Researcher: The target is poly [ADP-ribose] polymerase, with this sequence: MEARLGRTNIEETLFHGTDEQTCDKINKFGFNRSFCGKNATAYGNGTYFAVNANYSARPQYAKPNAYGVRHMYLTKVLVGDYIRGNHGMITPPNKPSHPDQQYDCVVDNVNQPGIYVIFHDAQAYPEYLIKFQ

The starting minibinder is: MTTKDKALKLLAEMYVDNNGESKKSADEYLEEIKERGYKEKPVDENGLVLVYPKDFSDDPDNPEPFITVEKVPR

This is the structural model for those sequences.
Amino acid sequence: MEARLGRTNIEETLFHGTDEQTCDKINKFGFNRSFCGKNATAYGNGTYFAVNANYSARPQYAKPNAYGVRHMYLTKVLVGDYIRGNHGMITPPNKPSHPDQQYDCVVDNVNQPGIYVIFHDAQAYPEYLIKFQ
Amino acid sequence: MTTKDKALKLLAEMYVDNNGESKKSADEYLEEIKERGYKEKPVDENGLVLVYPKDFSDDPDNPEPFITVEKVPR
């Protein structure tokens, strides 16, 4: 990705809120859109990562367990080139000027992304698990 | 911004959300957390707990907010 793009800022550290049961899967298997993208489809059917922790901390994403503890990952995400996502996307579109290349992910707002959606599991690397009440 | 700084910002943002109408932004609370200090308690060789001091009024009836940061094993 970095060599293809010819630049260095292709990586972001982003938040992903989830429930306790999904944490066991992420720790064991890494991110996978089949179990990580349940309640977010507005920009496509991938795994959603947020720039701002308060978005990912919402109880609908970081659902409290029986003790009130919520879970959130700090994730290194290879974001690359991106474009605005749409409902129903299952893969990023091809670039208009390079039709043999896809965008690397999709976002909510190209000018100031707050949400990144990835479609390839190898693009996201969980680094830290955050537990909070 | 370091991993610890991101965790401290999360703690500040939670404080804003939990205190209803706040006169301070999360960035202002983050500055206060850094000025007042916070405790770091190792969980194990790969993790730590960040404990933010009790509310800025020093109310002893409120438990200290906390956040645990653990490295994800490979």
């Amino acid at each position: 990705m970095e060599a293809r793009l010819g630049r260095t800022n292709i990586e972001e550290t982003l938040f992903h809120g989830t429930d306790e049961q999904t944490c066991d899967k992420i720790n064991k298997f890494g991110f996978n859109r089949s179990f990580c993208g349940k309640n977010a489809t507005a920009y496509g059917n991938g795994t959603y990562f947020a720039v701002n922790a308060n978005y990912s901390a919402r109880p609908q994403y970081a659902k409290p367990n029986a003790y009130g503890v919520r879970h959130m990952y700090l994730t290194k995400v290879l974001v690359g080139d991106y474009i605005r996502g749409n409902h129903g996307m299952i893969t990023p579109p091809n670039k208009p000027s390079h039709p043999d290349q896809q965008y690397d992910c999709v976002v909510d707002n190209v000018n100031q992304p707050g949400i990144y959606v990835i479609f390839h599991d190898a693009q996201a690397y969980p680094e830290y698990l955050i537990k909070f009440q | 911004m370091t991993t610890k700084d991101k965790a401290l910002k999360l703690l500040a943002e939670m404080y804003v959300d939990n205190n209803g109408e706040s006169k301070k932004s999360a960035d202002e609370y983050l500055e206060e957390i850094k000025e007042r200090g916070y405790k770091e308690k190792p969980v194990d060789e790969n993790g730590l707990v960040l404990v933010y001091p009790k509310d800025f009024s020093d109310d002893p009836d409120n438990p200290e907010p906390f956040i645990t940061v653990e490295k994800v094993p490979r």

Modeller: Every structure and outcome here reflects how a structure prediction model sees the interface, and none is a laboratory measurement.

Researcher: What does K6N/L10W/I67R/V69M do to the binder?

Modeller: The modelled interaction gets weaker, so the starting design remains the parent. There, binder K6 rests against target T13 and L74, L10 against target A53, and V69 against target Y128, while I67 only grazes the target. The candidate cannot be placed reliably, so its contacts cannot tell us which substitution hurts.

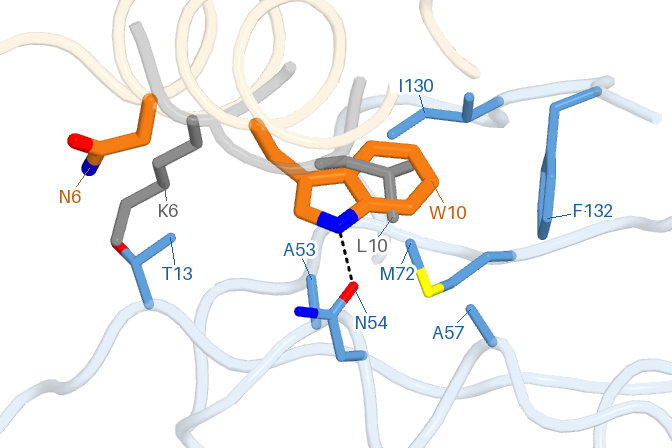
Binder L10W and K6N with target T13, A53 and I130, showing old side chains in gray, new ones in orange and target residues in blue. These views use one predicted model apiece and draw its polar contacts as dashes; the text follows the consensus of the predictions, so the two can differ.

Researcher: How about K9N/D17E/F56K/D58G?

Modeller: The modelled interaction is essentially unchanged, and the parent stays. Binder D17 brushes target N54, whereas the longer E17 forms a salt bridge with target R70. The other substituted positions have no consistent contact before or after. Binder F66 also gains a backbone hydrogen bond with target Q133, so new polar contacts need not bring a net gain.

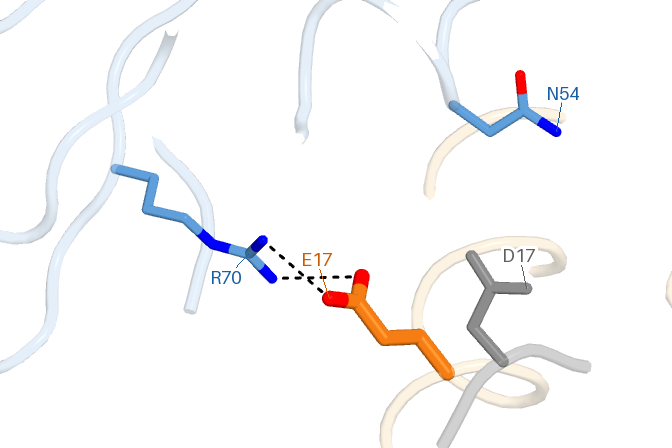
Binder D17E with target N54 and R70.

Researcher: And M14F/P65I?

Modeller: Predicted strength stays about level, so neither is kept. In the binder's first helix, M14 touches target F132, and F14 reaches target A57 as well. Binder position 65 makes no lasting contact either way. Elsewhere, binder T3 gains a hydrogen bond to target Y128, while F66 stops leaning on target Q133.

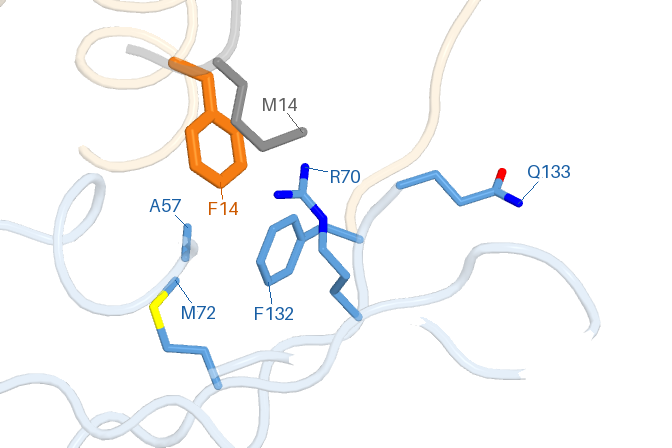
Binder M14F with target A57, M72 and F132.

Researcher: What happens with K6L/M14F/L30Y/N62L?

Modeller: The modelled interaction gets stronger, and this candidate becomes the parent. Binder L6 lies against target L74 and Y128, where lysine meets T13 and L74. Binder F14 adds target A53 and A57 to methionine's contact with F132. Binder positions 30 and 62 remain out of steady contact. Better nonpolar packing along the helix is a plausible cause, but no substitution is isolated, and M14F paired with P65I brings no gain.

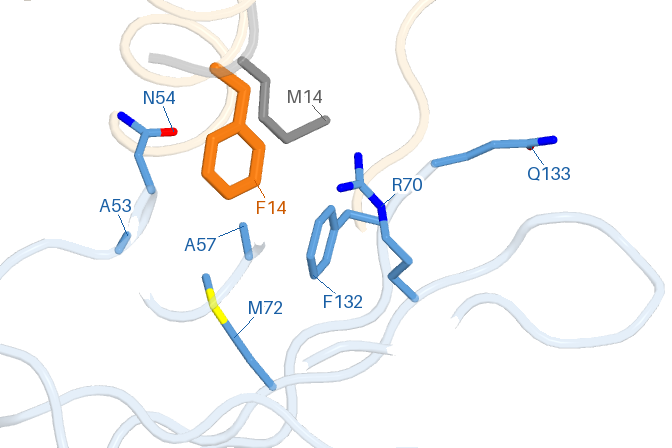
Binder M14F with target A53, A57 and F132.

Researcher: What about V69F alone, in the binder's third strand?

Modeller: It strengthens the modelled interaction and is carried forward. Valine contacts target Y128, while phenylalanine spans target Y128 and I130, suggesting that the ring covers this nonpolar patch more fully. Other contacts rearrange: for example, binder N18 gains a hydrogen bond to target R70, and binder L6 lets go of target Y128.

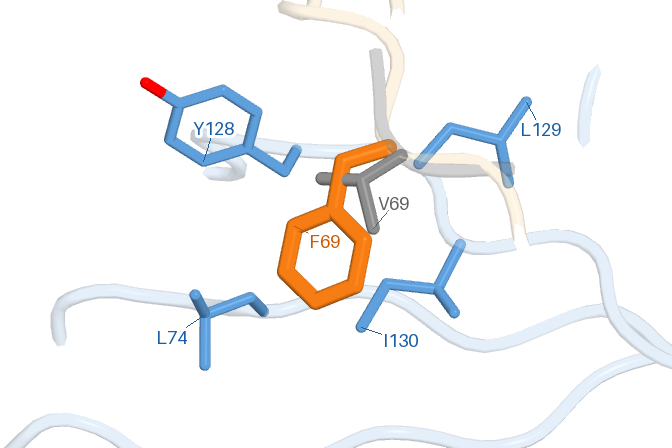
Binder V69F with target L74, Y128 and I130.

Researcher: How does L6N/P65H/F66N/K71V fare?

Modeller: The modelled interaction becomes much weaker, and the parent stays. In the parent, binder L6 meets target L74, K71 meets target Y128, and P65 skims target Q133. Binder F66 lies against target V69 and K131 through Q133. The candidate has no dependable pose, so lost nonpolar packing from the asparagine substitutions is only a possible explanation.

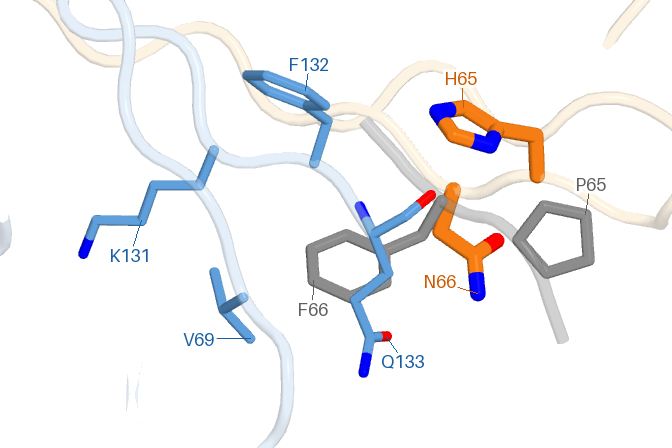
Binder F66N and P65H with target V69, K131, F132 and Q133.

Researcher: What does L10V do?

Modeller: It greatly weakens the modelled interaction and is dropped. Binder L10 reaches target F15 and A53, but valine keeps only F15. Binder E13 gains a hydrogen bond to the target A53 backbone, while N18 loses its bond to target R70. Valine is shorter and less suited to a helix, and either property could contribute.

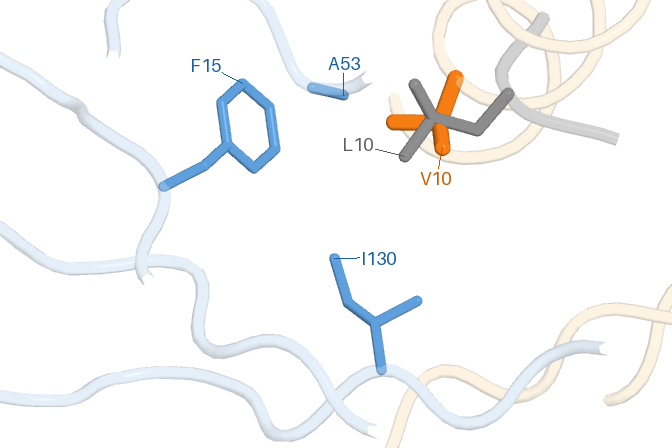
Binder L10V with target F15, A53 and I130.

Researcher: And E64D/P65I?

Modeller: The modelled interaction gets much stronger, making this the parent. Binder E64 and P65 just graze target Q133, and neither replacement holds a target contact. Binder N18 moves its hydrogen bond from target R70 to the Q133 backbone, while binder D17 loses one to target N54. These contacts do not explain so large a gain. An effect on local backbone shape is possible, but neither substitution can take the credit alone.

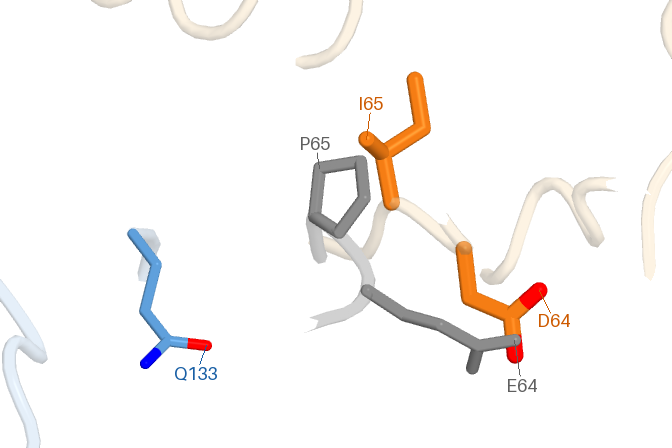
Binder E64D and P65I with target Q133.

Researcher: What comes of I67L/F69V?

Modeller: A much weaker modelled interaction, so the parent is retained. Binder position 67 touches target I130 with either side chain, but position 69 gives up I130 and keeps only target Y128. Binder F14 also loses target A53 and M72. Removing the ring may be responsible, although this pair cannot establish that.

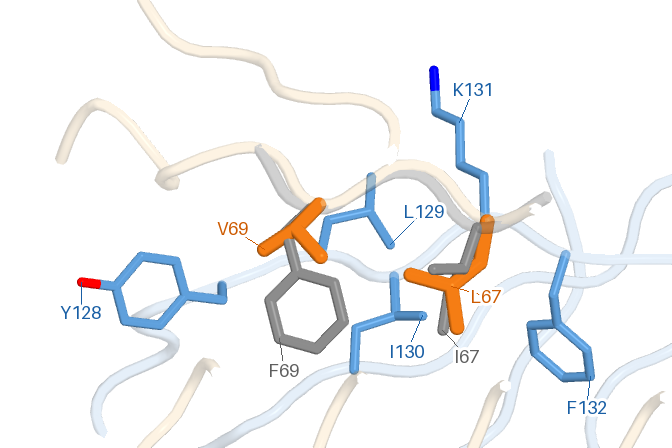
Binder I67L and F69V with target Y128 and I130.

Researcher: How about L6E/L10S/E13L/D17E?

Modeller: The modelled interaction weakens sharply, and none is kept. Binder E6 loses leucine's contact with target L74, though S10 still touches target F15. Binder L13 gives up a faint contact with target N54, to which E17 now hydrogen-bonds. Binder F14 loses target A53 and M72. Polar side chains at binder positions 6 and 10 probably suit this nonpolar surface poorly.

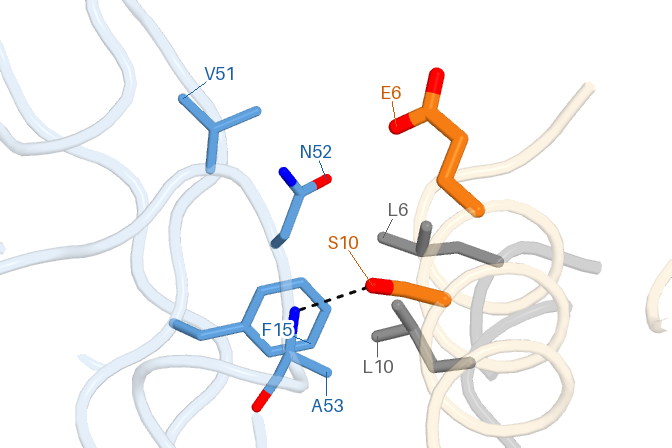
Binder L10S and L6E with target F15 and A53, the old binder overlaid on the new pose.

Researcher: And E13D by itself?

Modeller: The modelled interaction is far weaker, so E13 stays. The binder's glutamate hardly touches target N54, while aspartate sits against it. That does not account for the loss. Aspartate is generally less favorable in a helix, which might matter here.

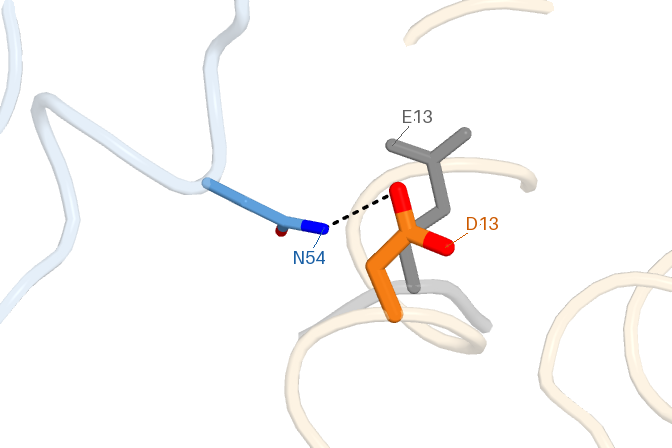
Binder E13D with target N54.

Researcher: What is the result of T68V/F69I?

Modeller: It makes the modelled interaction much weaker and is set aside. Binder position 68 keeps its backbone hydrogen bond with target K131, and I69 still meets target Y128 and I130. However, binder T3 loses target Y128 and binder I67 loses target I130. Isoleucine may reach the same partners without fitting them as a flat ring does.

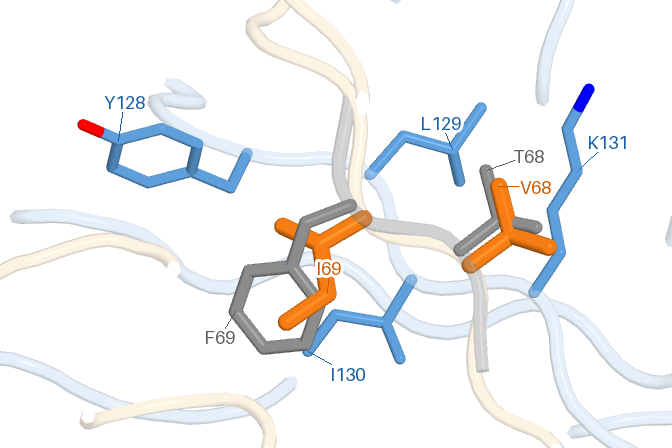
Binder F69I and T68V with target Y128, I130 and K131.

Researcher: And T68D/F69I?

Modeller: Predicted strength again falls a long way, leaving the parent in place. Binder D68 preserves the backbone bond with target K131 but shows no salt bridge to it. Binder I69 retains phenylalanine's partners, while binder L6 loses target L74. Both candidates share F69I, which casts suspicion on it without isolating it.

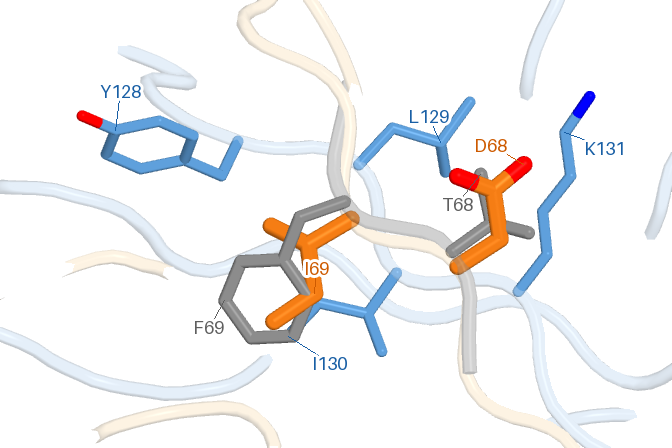
Binder F69I and T68D with target Y128, I130 and K131.

Researcher: What happens with L10Q/F69W?

Modeller: The modelled interaction gets much weaker, and the parent stays. The pose shifts, with binder Q10 leaving target F15 for N52 and A53 and hydrogen-bonding to the A53 backbone. Binder W69 keeps target I130 but loses Y128. Either glutamine's polarity or tryptophan's bulk could be displacing the binder.

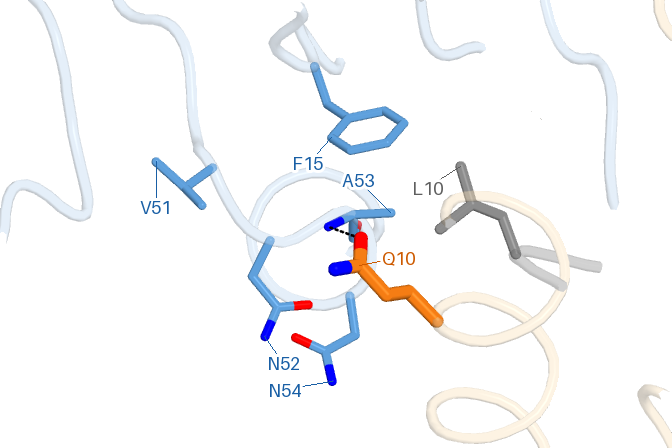
Binder L10Q with target F15, N52 and A53, the old binder overlaid on the new pose.

Researcher: What about F69V on its own?

Modeller: The modelled interaction is greatly weakened, so F69 is retained. Valine touches both target Y128 and I130 here, yet binder I67 loses target I130, F14 loses target M72, and N18 loses its bond to target Q133. This isolates the value of phenylalanine, which may help seat both strand and helix.

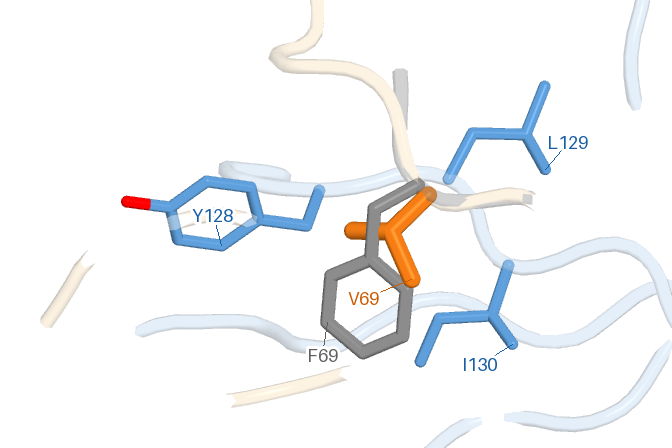
Binder F69V with target Y128, L129 and I130.

Researcher: How does S25A/T68V/F69I/E70Y compare?

Modeller: Its modelled interaction is much weaker than the parent's, and it is dropped. Binder Y70 lies against target L129 and K131 but lacks glutamate's salt bridge to K131. The backbone bonds at binder positions 68 and 70 persist, I69 keeps target Y128 and I130, and position 25 has no steady contact either way. Losing the charge pair, the phenylalanine or both could explain the result.

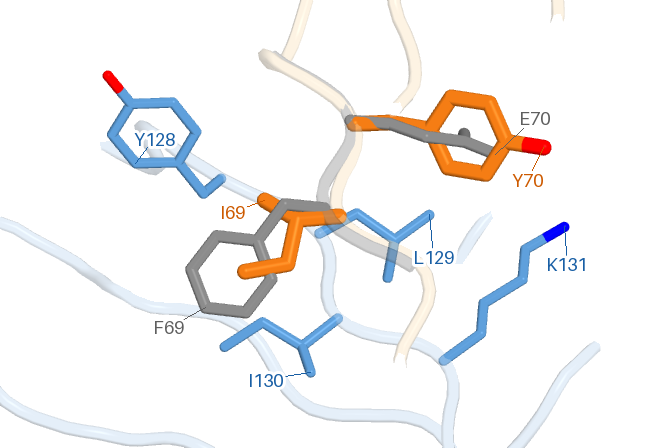
Binder E70Y and F69I with target Y128, L129, I130 and K131.

Researcher: And K4L/L6K/T68V/E70Y?

Modeller: Modelled binding weakens substantially, and the parent stands. Binder K6 leaves target L74 for T13 and F15, hydrogen-bonding to the T13 backbone. Binder Y70 trades the salt bridge with target K131 for packing, V68 keeps its backbone bond, and position 4 remains unengaged. Binder F14 loses target A53, A57 and M72, suggesting a less well seated helix even with F69 present.

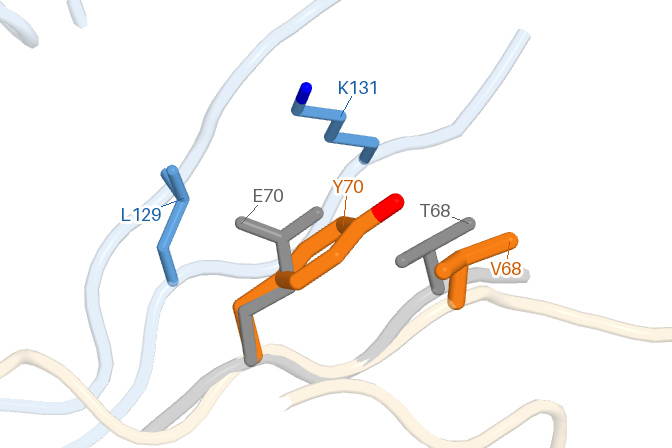
Binder E70Y and T68V with target L129 and K131.

Researcher: What does T68V/F69V give?

Modeller: A far weaker modelled interaction, so neither is kept. Binder V68 maintains the backbone bond with target K131, but binder V69 loses target I130, and N18 no longer bonds to target Q133. Since F69V alone is so costly, this says little about T68V.

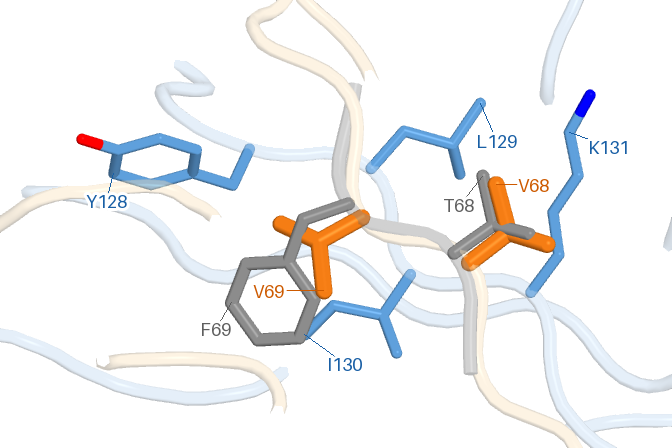
Binder F69V and T68V with target Y128, I130 and K131.

Researcher: How about F14S?

Modeller: The modelled interaction gets much weaker, and F14 stays. The binder's ring nestles among target A53, A57, M72 and F132. Serine replaces that packing with a hydrogen bond to the target Q133 backbone, which apparently cannot make up for leaving the nonpolar patch uncovered.

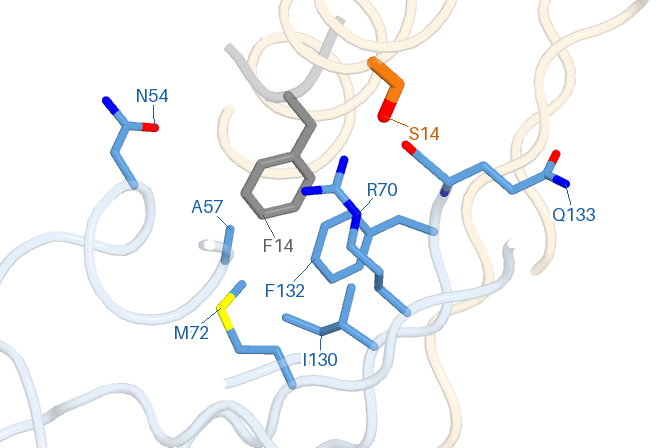
Binder F14S with target A57, M72, F132 and Q133.

Researcher: Which design is best overall?

Modeller: The parent carrying K6L/M14F/L30Y/N62L/E64D/P65I/V69F. Its modelled interaction is much stronger than the starting design's, and its interface is confidently predicted. Its sequence is: MTTKDLALKLLAEFYVDNNGESKKSADEYYEEIKERGYKEKPVDENGLVLVYPKDFSDDPDLPDIFITFEKVPR

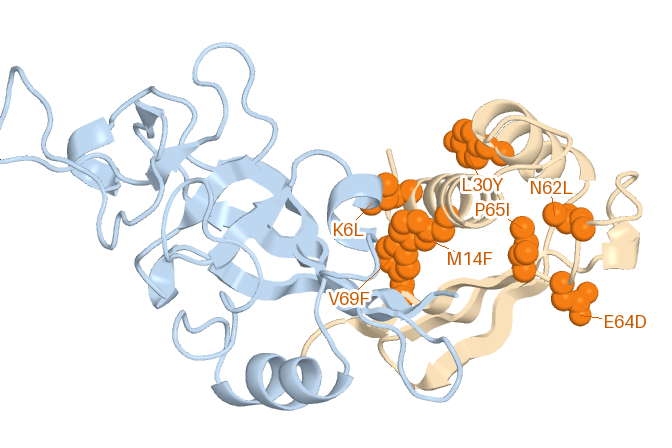
The whole final complex, with the target pale blue, the binder pale orange and side chains that differ from the start as orange spheres.

Researcher: So what does this target want from a binder?

Modeller: The predictions favor a paired strand beside a helix with a nonpolar face. Binder T68, E70 and V72 make backbone hydrogen bonds with target K131, L129 and E127, respectively. Binder E70 adds a salt bridge to target K131, though its value is never isolated.

The clearest preferences are for phenylalanine at binder position 69, over target Y128 and I130, phenylalanine at 14, among target A53, A57, M72 and F132, and leucine at 10, against target F15. Leucine at binder position 6, on target L74, has support only from combined substitutions. The predictions also favor binder E13 over aspartate, and D64 together with I65, for reasons the contacts leave open.

They argue against shrinking binder positions 10, 14 or 69, and against making the helix's nonpolar face polar, even when that adds a hydrogen bond.